# A helical minibinder on the surface of a Big-1 domain

The surface this binder covers is a patch of β-strands with exposed hydrophobic side chains, flanked by charged residues and proline-containing loops. It belongs to a Big-1 domain-containing protein from unclassified Gemmatimonadota.

Target sequence: MLSFFVQPNTANVGQAISPPVEVLARDSLGNPDSAFTDPITVSLASNSTGASLSGTTARRPVNGIATFGSMAVNKAGTYTLQASTTGAVTVTSSAFSITTVTEP

Starting binder, 92 residues: NNFSYILSLSELTREVSKVMREKGFKESKKEVKREIRRILKYAASESVANMIYSAYVFALENAKSEKQLSILVNFIEKHYERVNKEEKEAAQ

In silico complex, binder last:
């Protein structure tokens, strides 16, 4: 099963979400699954603005952790991410904000 | 990003104590606070400190026993020990 190990945090439009989001693969007991190597894909889940998620959004985990350090969102708003892998139930992140750098 | 890991350290320590009491974990609050402070103090960057913060929150929310919390904490320490070392080397 998958879990958000490091949640997405507030970033500016077009800026890489930092710190990197991390997704942990866990076994049926809830322990880290260091043998899991199938690709993990991240996408926007709560996305009322029609924004796009850019950067590397699919990674194979290493020692059970997939790290996503280049993802960015192209519109200001409030979002969640979801993580998925082949044949598994998706998991949803905490909400995070994307803000503009320019203010009136 | 707008994180301040100094404020996050204080908030994490308080939340760790609260969650451990709520879950009936009997581990000493002082020992847990000391370990969290140690790891966050030696984080190579604010980015790594914030990752460690999030990982500890995950461990506290997901551990079903003190044994599983210990497994997750050890995993977190080993993972971010490597990340810390890699960031320090990249900064040279």
């Amino acid at each position: 099963m998958l879990s958000f190990f490091v949640q997405p945090n507030t970033a500016n439009v077009g800026q890489a979400i930092s710190p990197p989001v991390e997704v942990l693969a866990r076994d049926s007991l809830g322990n880290p699954d260091s043998a899991f190597t199938d690709p993990i894909t991240v996408s926007l889940a709560s996305n009322s603005t029609g924004a796009s998620l850019s950067g590397t959004t699919a990674r194979r985990p290493v020692n059970g952790i997939a790290t996503f350090g280049s993802m960015a969102v192209n519109k200001a708003g409030t979002y969640t991410l979801q993580a998925s892998t082949t044949g598994a139930v998706t998991v949803t992140s905490s909400a995070f904000s994307i803000t503009t750098v320019t203010e009136p | 990003n707008n994180f301040s890991y100094i404020l996050s350290l204080s908030e994490l320590t308080r939340e760790v104590s609260k969650v451990m009491r709520e879950k009936g974990f009997k581990e000493s609050k002082k020992e847990v606070k000391r370990e969290i402070r140690r790891i966050l103090k030696y984080a190579a960057s604010e980015s790594v400190a914030n990752m460690i913060y999030s990982a500890y929150v995950f461990a506290l929310e997901n551990a079903k026993s003190e044994k599983q919390l210990s497994i997750l904490v050890n995993f977190i320490e080993k993972h971010y020990e490597r990340v810390n070392k890699e960031e320090k080397e990249a900064a040279q």

Every structure and every effect on binding described here is computed, not measured.

The binder docks through helices 3 and 4. Its Ala55, Phe58, Phe75, Ile76 and Tyr80 surround the target's Phe5, while its His79 and Tyr80 hydrogen-bond to the target's Glu22. Each mutant is made from the best design so far, called the incumbent, and compared with it. Edits always refer to the binder.

## Helix 3 and its neighbours on helix 4

What does M51Y/F75I do to the starting design?

Computed binding goes down sharply. In the incumbent, Met51 lies against the target's Val6, Pro19, Pro20 and Glu22, and the binder's Phe75 covers the target's Phe5, Leu24, Pro32 and Ile65. The mutant cannot be placed reliably on the target, so its new contacts are unknown. Both edits alter hydrophobic packing sites, and this mutant alone cannot separate their effects.

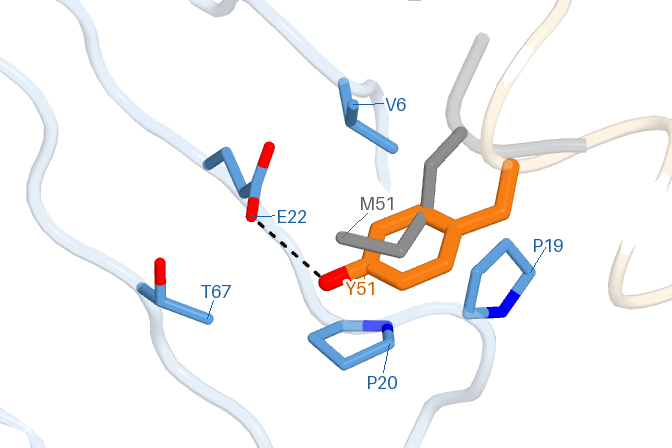
M51Y near the target's Val6, Pro19, Pro20 and Glu22, with the old side chain gray, the new one orange and target residues blue. In every panel, a dashed line is a polar contact in that particular model; the discussion ignores those that don't recur across predictions.

How does M51Y fare alone?

It is a poorer predicted binder, though less severely so, which suggests that F75I adds to the loss in the pair. The new tyrosine hydrogen-bonds to the target's Glu22 but no longer reaches Pro20. Meanwhile the binder's Tyr80 loses its own bond to Glu22 and its contact with the target's Phe5. The new hydrogen bond may simply displace an existing one.

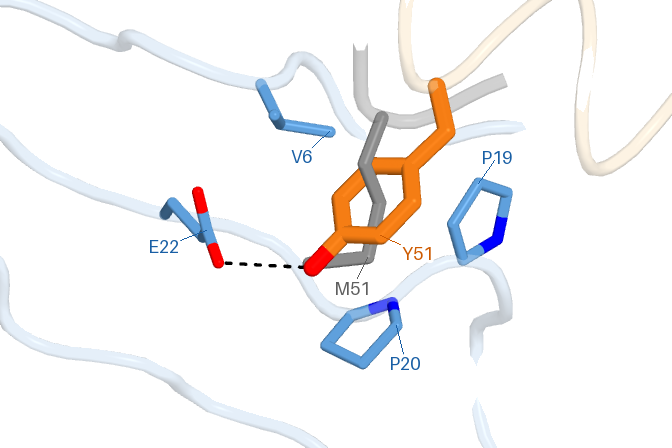
M51Y beside the target's Val6, Pro19, Pro20 and Glu22.

What about M51F, the same ring without the hydroxyl?

This edit is also predicted to diminish binding. Phenylalanine touches the target's Val6 and Pro19 but gives up Pro20 and Glu22. The binder's Asn50 and Ser54 lose packing nearby, although its Arg82 gains contact with the target's Asn63. Since both rings fall short, flexible methionine probably follows this uneven surface better than a rigid aromatic group.

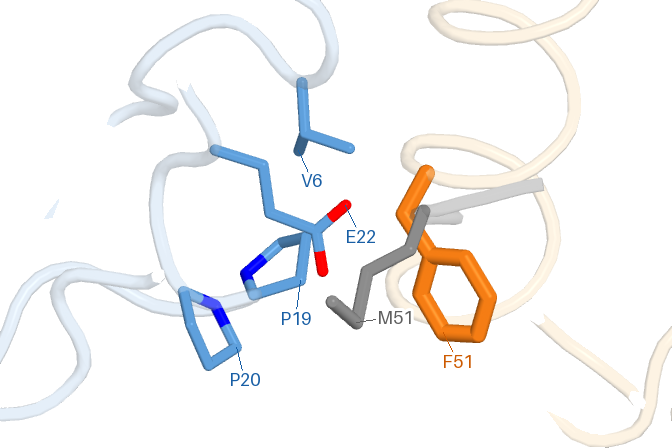
M51F with the target's Val6, Pro19, Pro20 and Glu22.

What happens when F58W enlarges a ring further along helix 3?

The mutant is expected to be a weaker binder. Tryptophan meets the same target residues as phenylalanine, namely Ser3, Phe5, Leu24 and Arg26, so the contacts do not explain the loss. The larger indole may fit less comfortably while reaching nothing new.

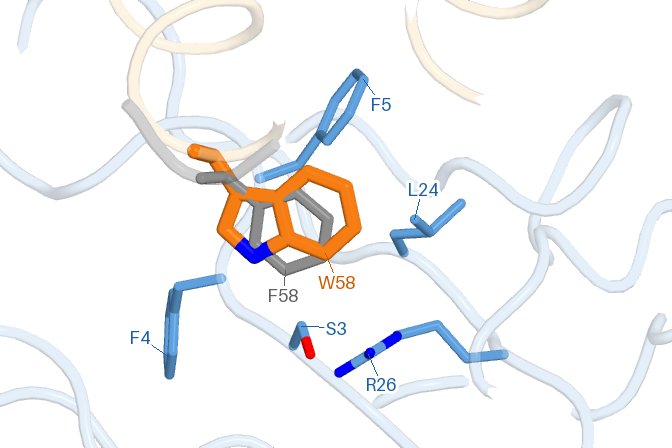
F58W among the target's Ser3, Phe5, Leu24 and Arg26.

How does the binder respond to the polar pair M51N/Y80E?

Computed binding falls a long way, and no dependable docked arrangement emerges. Asparagine removes much of the nonpolar surface that the binder's Met51 offers the target's valine and prolines. Glutamate puts a negative charge where the binder's Tyr80 bonds to the target's Glu22, which is also negative. Either could be costly, and the starting design remains the incumbent.

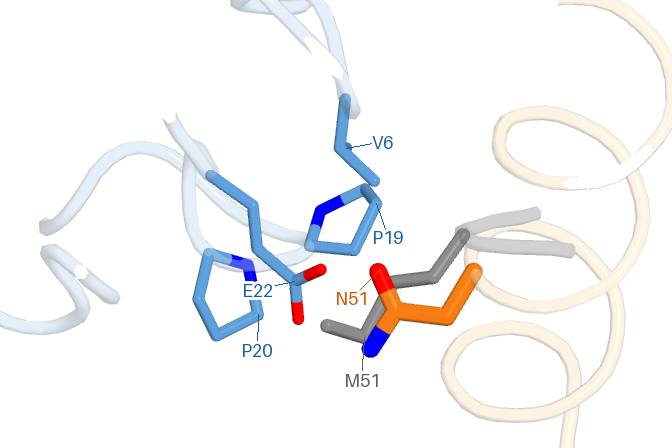
M51N near the target's Val6, Pro19, Pro20 and Glu22.

## Around the target's Pro32, Leu24 and Glu22

What is the effect of L72Y on helix 4?

It is predicted to boost binding, and this mutant becomes the incumbent. The original leucine touches only the target's Pro32. Tyrosine keeps that contact, extends to Leu24 and hydrogen-bonds to the backbone of Gly30 in the target's loop. The binder's His79 also comes to rest against the target's Glu22. Tyrosine seems suited to this border, with a ring for the nonpolar surface and a hydroxyl for the exposed backbone.

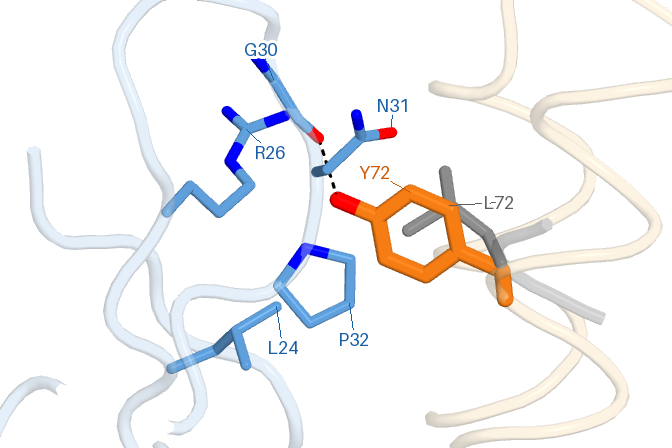
L72Y beside the target's Leu24, Gly30 and Pro32.

With Tyr72 in place, what does S54I/F75Y do?

The result is a much poorer predicted binder. Isoleucine touches the target's Val6, as serine does, but is bulkier and has no hydroxyl. The binder's new Tyr75 reaches the target's Asn63 and bonds to its backbone, yet leaves the target's Phe5. Losing that central contact is a plausible cause, though S54I may share responsibility. An added bond from the binder's Tyr72 to the target's Arg26 does not rescue the pair.

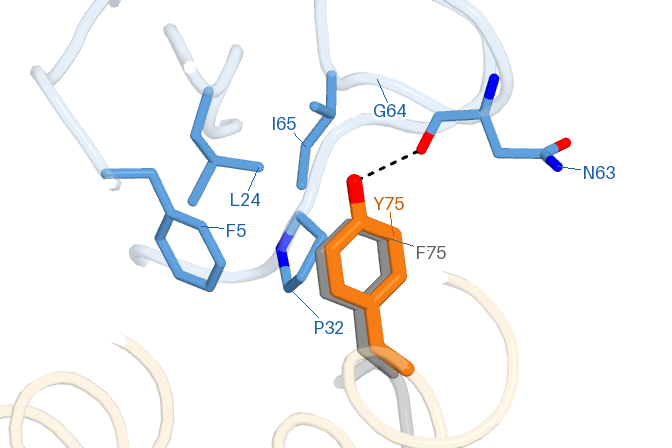
F75Y among the target's Phe5, Leu24, Pro32, Asn63 and Ile65.

What follows when F58Q exchanges a ring for an amide?

Computed binding goes down. Phenylalanine spans the target's Ser3, Phe5, Leu24 and Arg26, whereas glutamine retains only Phe5. The binder's Ile71 picks up a contact with the target's Asn31, but this apparently cannot replace a broad, flat hydrophobic face laid across the strands.

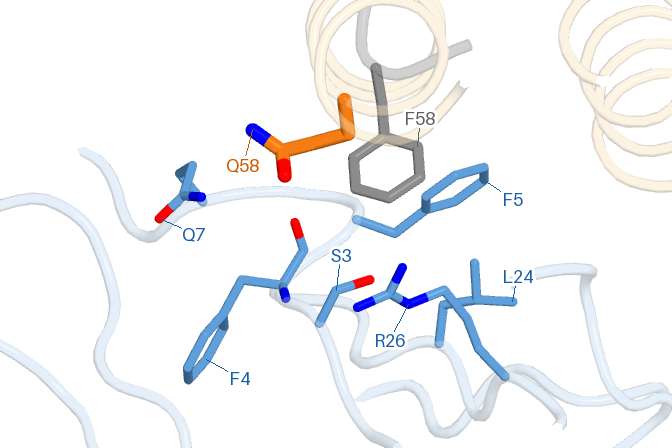
F58Q with the target's Ser3, Phe5, Leu24 and Arg26.

How does M51Y/H79W compare with the incumbent?

It is expected to be a weaker binder. The binder's Tyr51 adds the target's Val6 and Glu22 to the prolines that methionine touches here, and hydrogen-bonds to Glu22. Its Trp79 gains the target's Phe5 but lacks histidine's bond to Glu22, and its Tyr80 loses that bond too. The binder's Asn50 also leaves the target's Pro19. Extra packing may not repay the disturbed hydrogen bonds around the glutamate, though the share due to H79W is unknown.

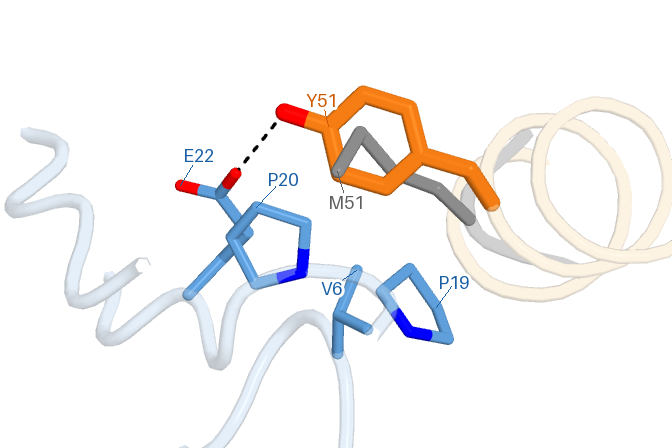
M51Y against the target's Val6, Pro19, Pro20 and Glu22.

## Binder position 54 and sites outside the interface

What does E66P do near the start of helix 4?

Computed binding goes up, and the edit is carried forward. Neither glutamate nor proline keeps a lasting contact with the target, so contacts offer no explanation. Proline restricts the backbone and is often tolerated in a helix's first turn, where it might help to position helix 4.

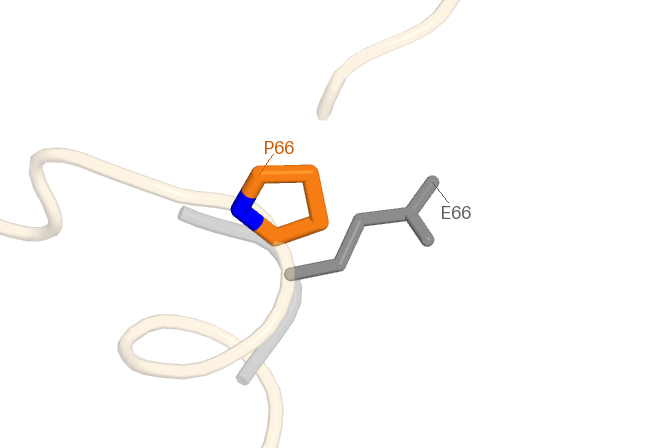
E66P on the binder, with no target residue close enough to be drawn.

Where does I36L/S54N leave the design?

The pair is predicted to diminish binding and is set aside. In the incumbent, Ser54 hydrogen-bonds to the backbone of the target's Phe5 and Gln7 and touches Val6. Asparagine keeps only the Val6 contact. The lost bonds could matter, but so could I36L, which lies on helix 2, out of contact with the target, and might alter the binder's own packing.

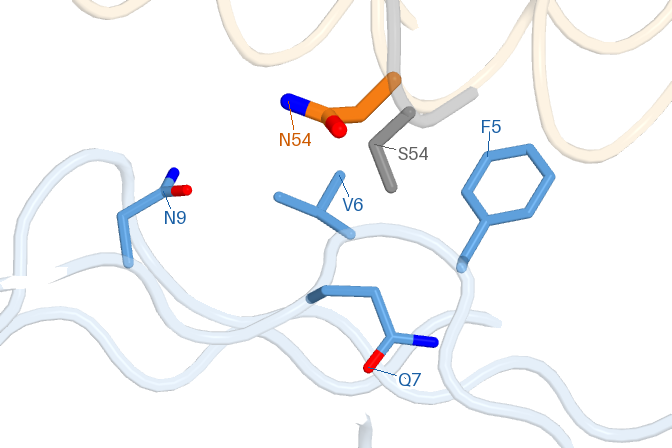
S54N beside the target's Phe5, Val6, Gln7 and Asn9.

And what of N1S/S54N?

This is a better predicted binder, and both edits enter the incumbent. Here the binder's Asn54 touches the target's Val6 and also bonds to the backbone of Gln7, while the binder's Gln68 loses a bond to the backbone of the target's Gly30. Binder position 1 has no persistent target contact before or after. Keeping the Gln7 bond may distinguish this mutant from the previous one, but serine makes that bond too, so the contacts do not explain the gain. Neither edit can be credited alone.

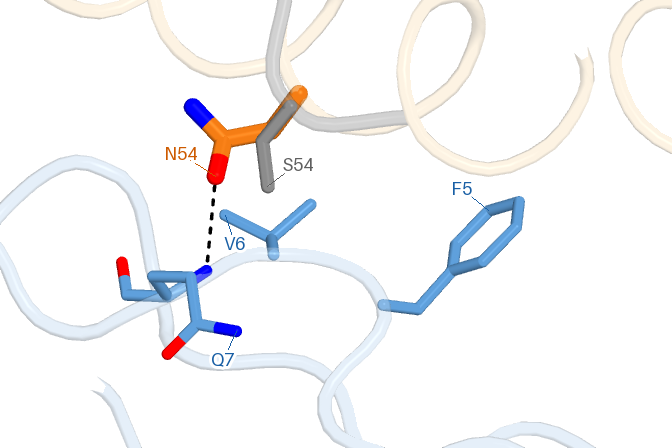
S54N with the target's Phe5, Val6 and Gln7.

## The target's Phe5 and the length of helix 4

How does F58Q behave in this incumbent?

Computed binding drops steeply. The binder's Phe58 now covers the target's Ser3, Phe4, Phe5, Leu24 and Arg26, while glutamine merely grazes Phe4 and Phe5. Elsewhere, the binder's Ser47 and Asn54 lose their hydrogen bonds to the target's Ser18 and Gln7, respectively, and its Tyr80 stops packing against the target's Glu22. These scattered losses suggest that the ring helps to seat the whole binder.

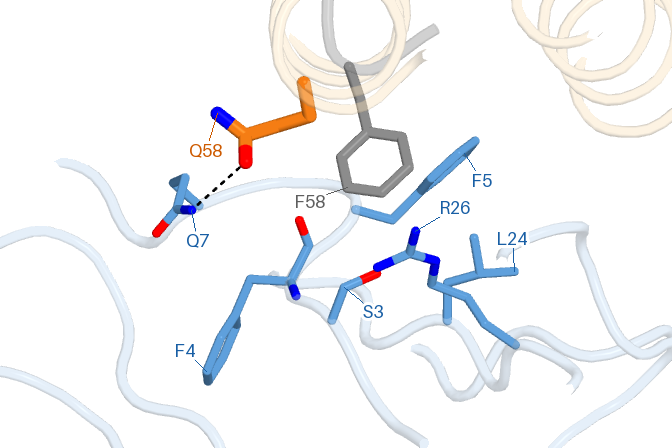
F58Q among the target's Ser3, Phe4, Phe5, Leu24 and Arg26.

What comes of adding bulk with A55T/I76W?

The mutant is expected to be a far weaker binder. Both positions touch the target's Phe5 before and after, and tryptophan also reaches Leu24 and Ile65. On helix 4, the binder's Gln68 and Tyr72 gain hydrogen bonds, but on helix 3, its Ser47, Asn50 and Asn54 lose contacts with the target's Ser18, Pro19 and Val6. Crowding over Phe5, from either edit or both, may lever helix 3 away.

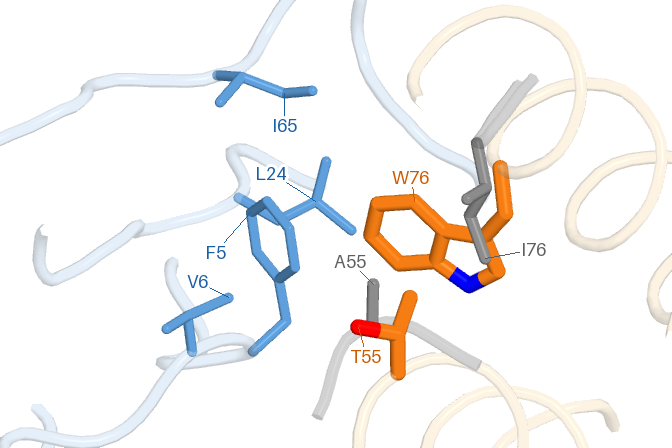
I76W and A55T near the target's Phe5, Val6, Leu24 and Ile65.

What happens when Y80F removes a hydroxyl?

Computed binding stays about level, and the incumbent is retained. Tyrosine rests against the target's Glu22 and hydrogen-bonds to it, whereas phenylalanine has no consistent target contact. The binder's Asn54 gains packing against the target's Gln7. The tyrosine's bond therefore seems dispensable here, perhaps because the binder's His79 still pairs with the glutamate.

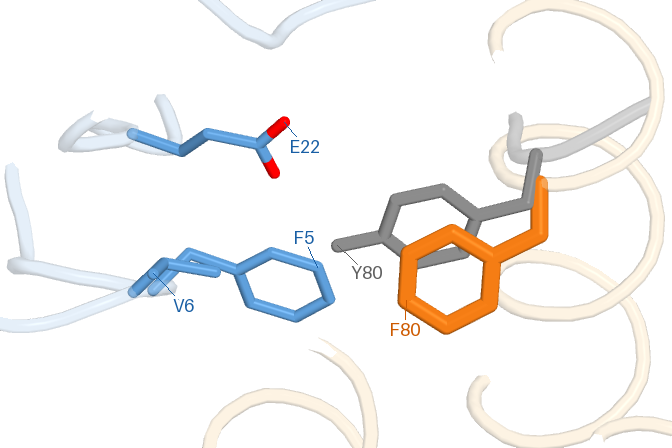
Y80F with the target's Phe5, Val6 and Glu22.

How does S70K, which adds a positive charge to helix 4, fare?

Predicted binding is essentially unchanged, so the edit is not kept. Neither serine nor lysine engages the target in any sustained way, which fits a position outside the binding face.

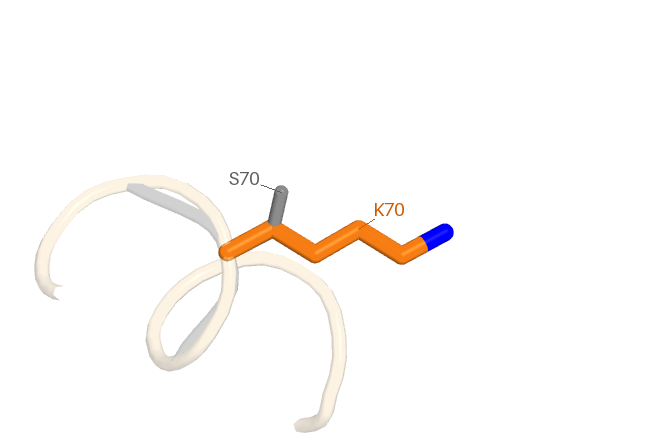
S70K on the binder, with no target residue near enough to be shown.

## The interface as a whole

The best design carries N1S/S54N/E66P/L72Y. It is a far better predicted binder than the starting design, and its interface is modelled with confidence.

Final sequence: SNFSYILSLSELTREVSKVMREKGFKESKKEVKREIRRILKYAASESVANMIYNAYVFALENAKSPKQLSIYVNFIEKHYERVNKEEKEAAQ

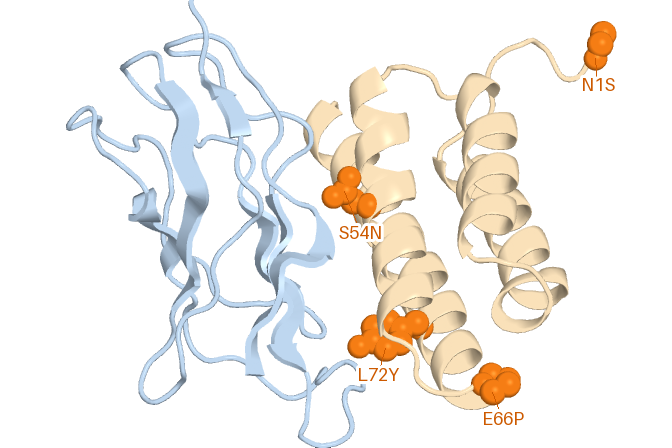
The final complex, with the target pale blue, the binder pale orange and side chains that differ from the start as orange spheres.

The predictions favor a close hydrophobic fit around the target's Phe5 and Leu24, supplied by the binder's Phe58 and Phe75, with the smaller Ala55 and Ile76 alongside. At one edge, they favor flexible methionine at binder position 51, against the target's Pro19. At the other, they favor tyrosine at binder position 72, joining contact with the target's Leu24 and Pro32 to a bond with the Gly30 backbone.

On the polar side, the favored designs have serine or asparagine at binder position 54, able to bond to the target's backbone at Gln7. They also keep histidine at 79 facing the target's Glu22, while the hydroxyl of the binder's Tyr80 appears optional. Proline at binder position 66 is favored without any direct contact.

The predictions argue against aromatic rings at binder position 51 and against tryptophan or glutamine at 58. With less certainty, because the edits come in pairs, they also discourage replacing the binder's Phe75 or His79, enlarging positions 55 and 76, and placing isoleucine at 54 or an acid at 80. New contacts on this target tend not to raise computed binding when they displace existing ones.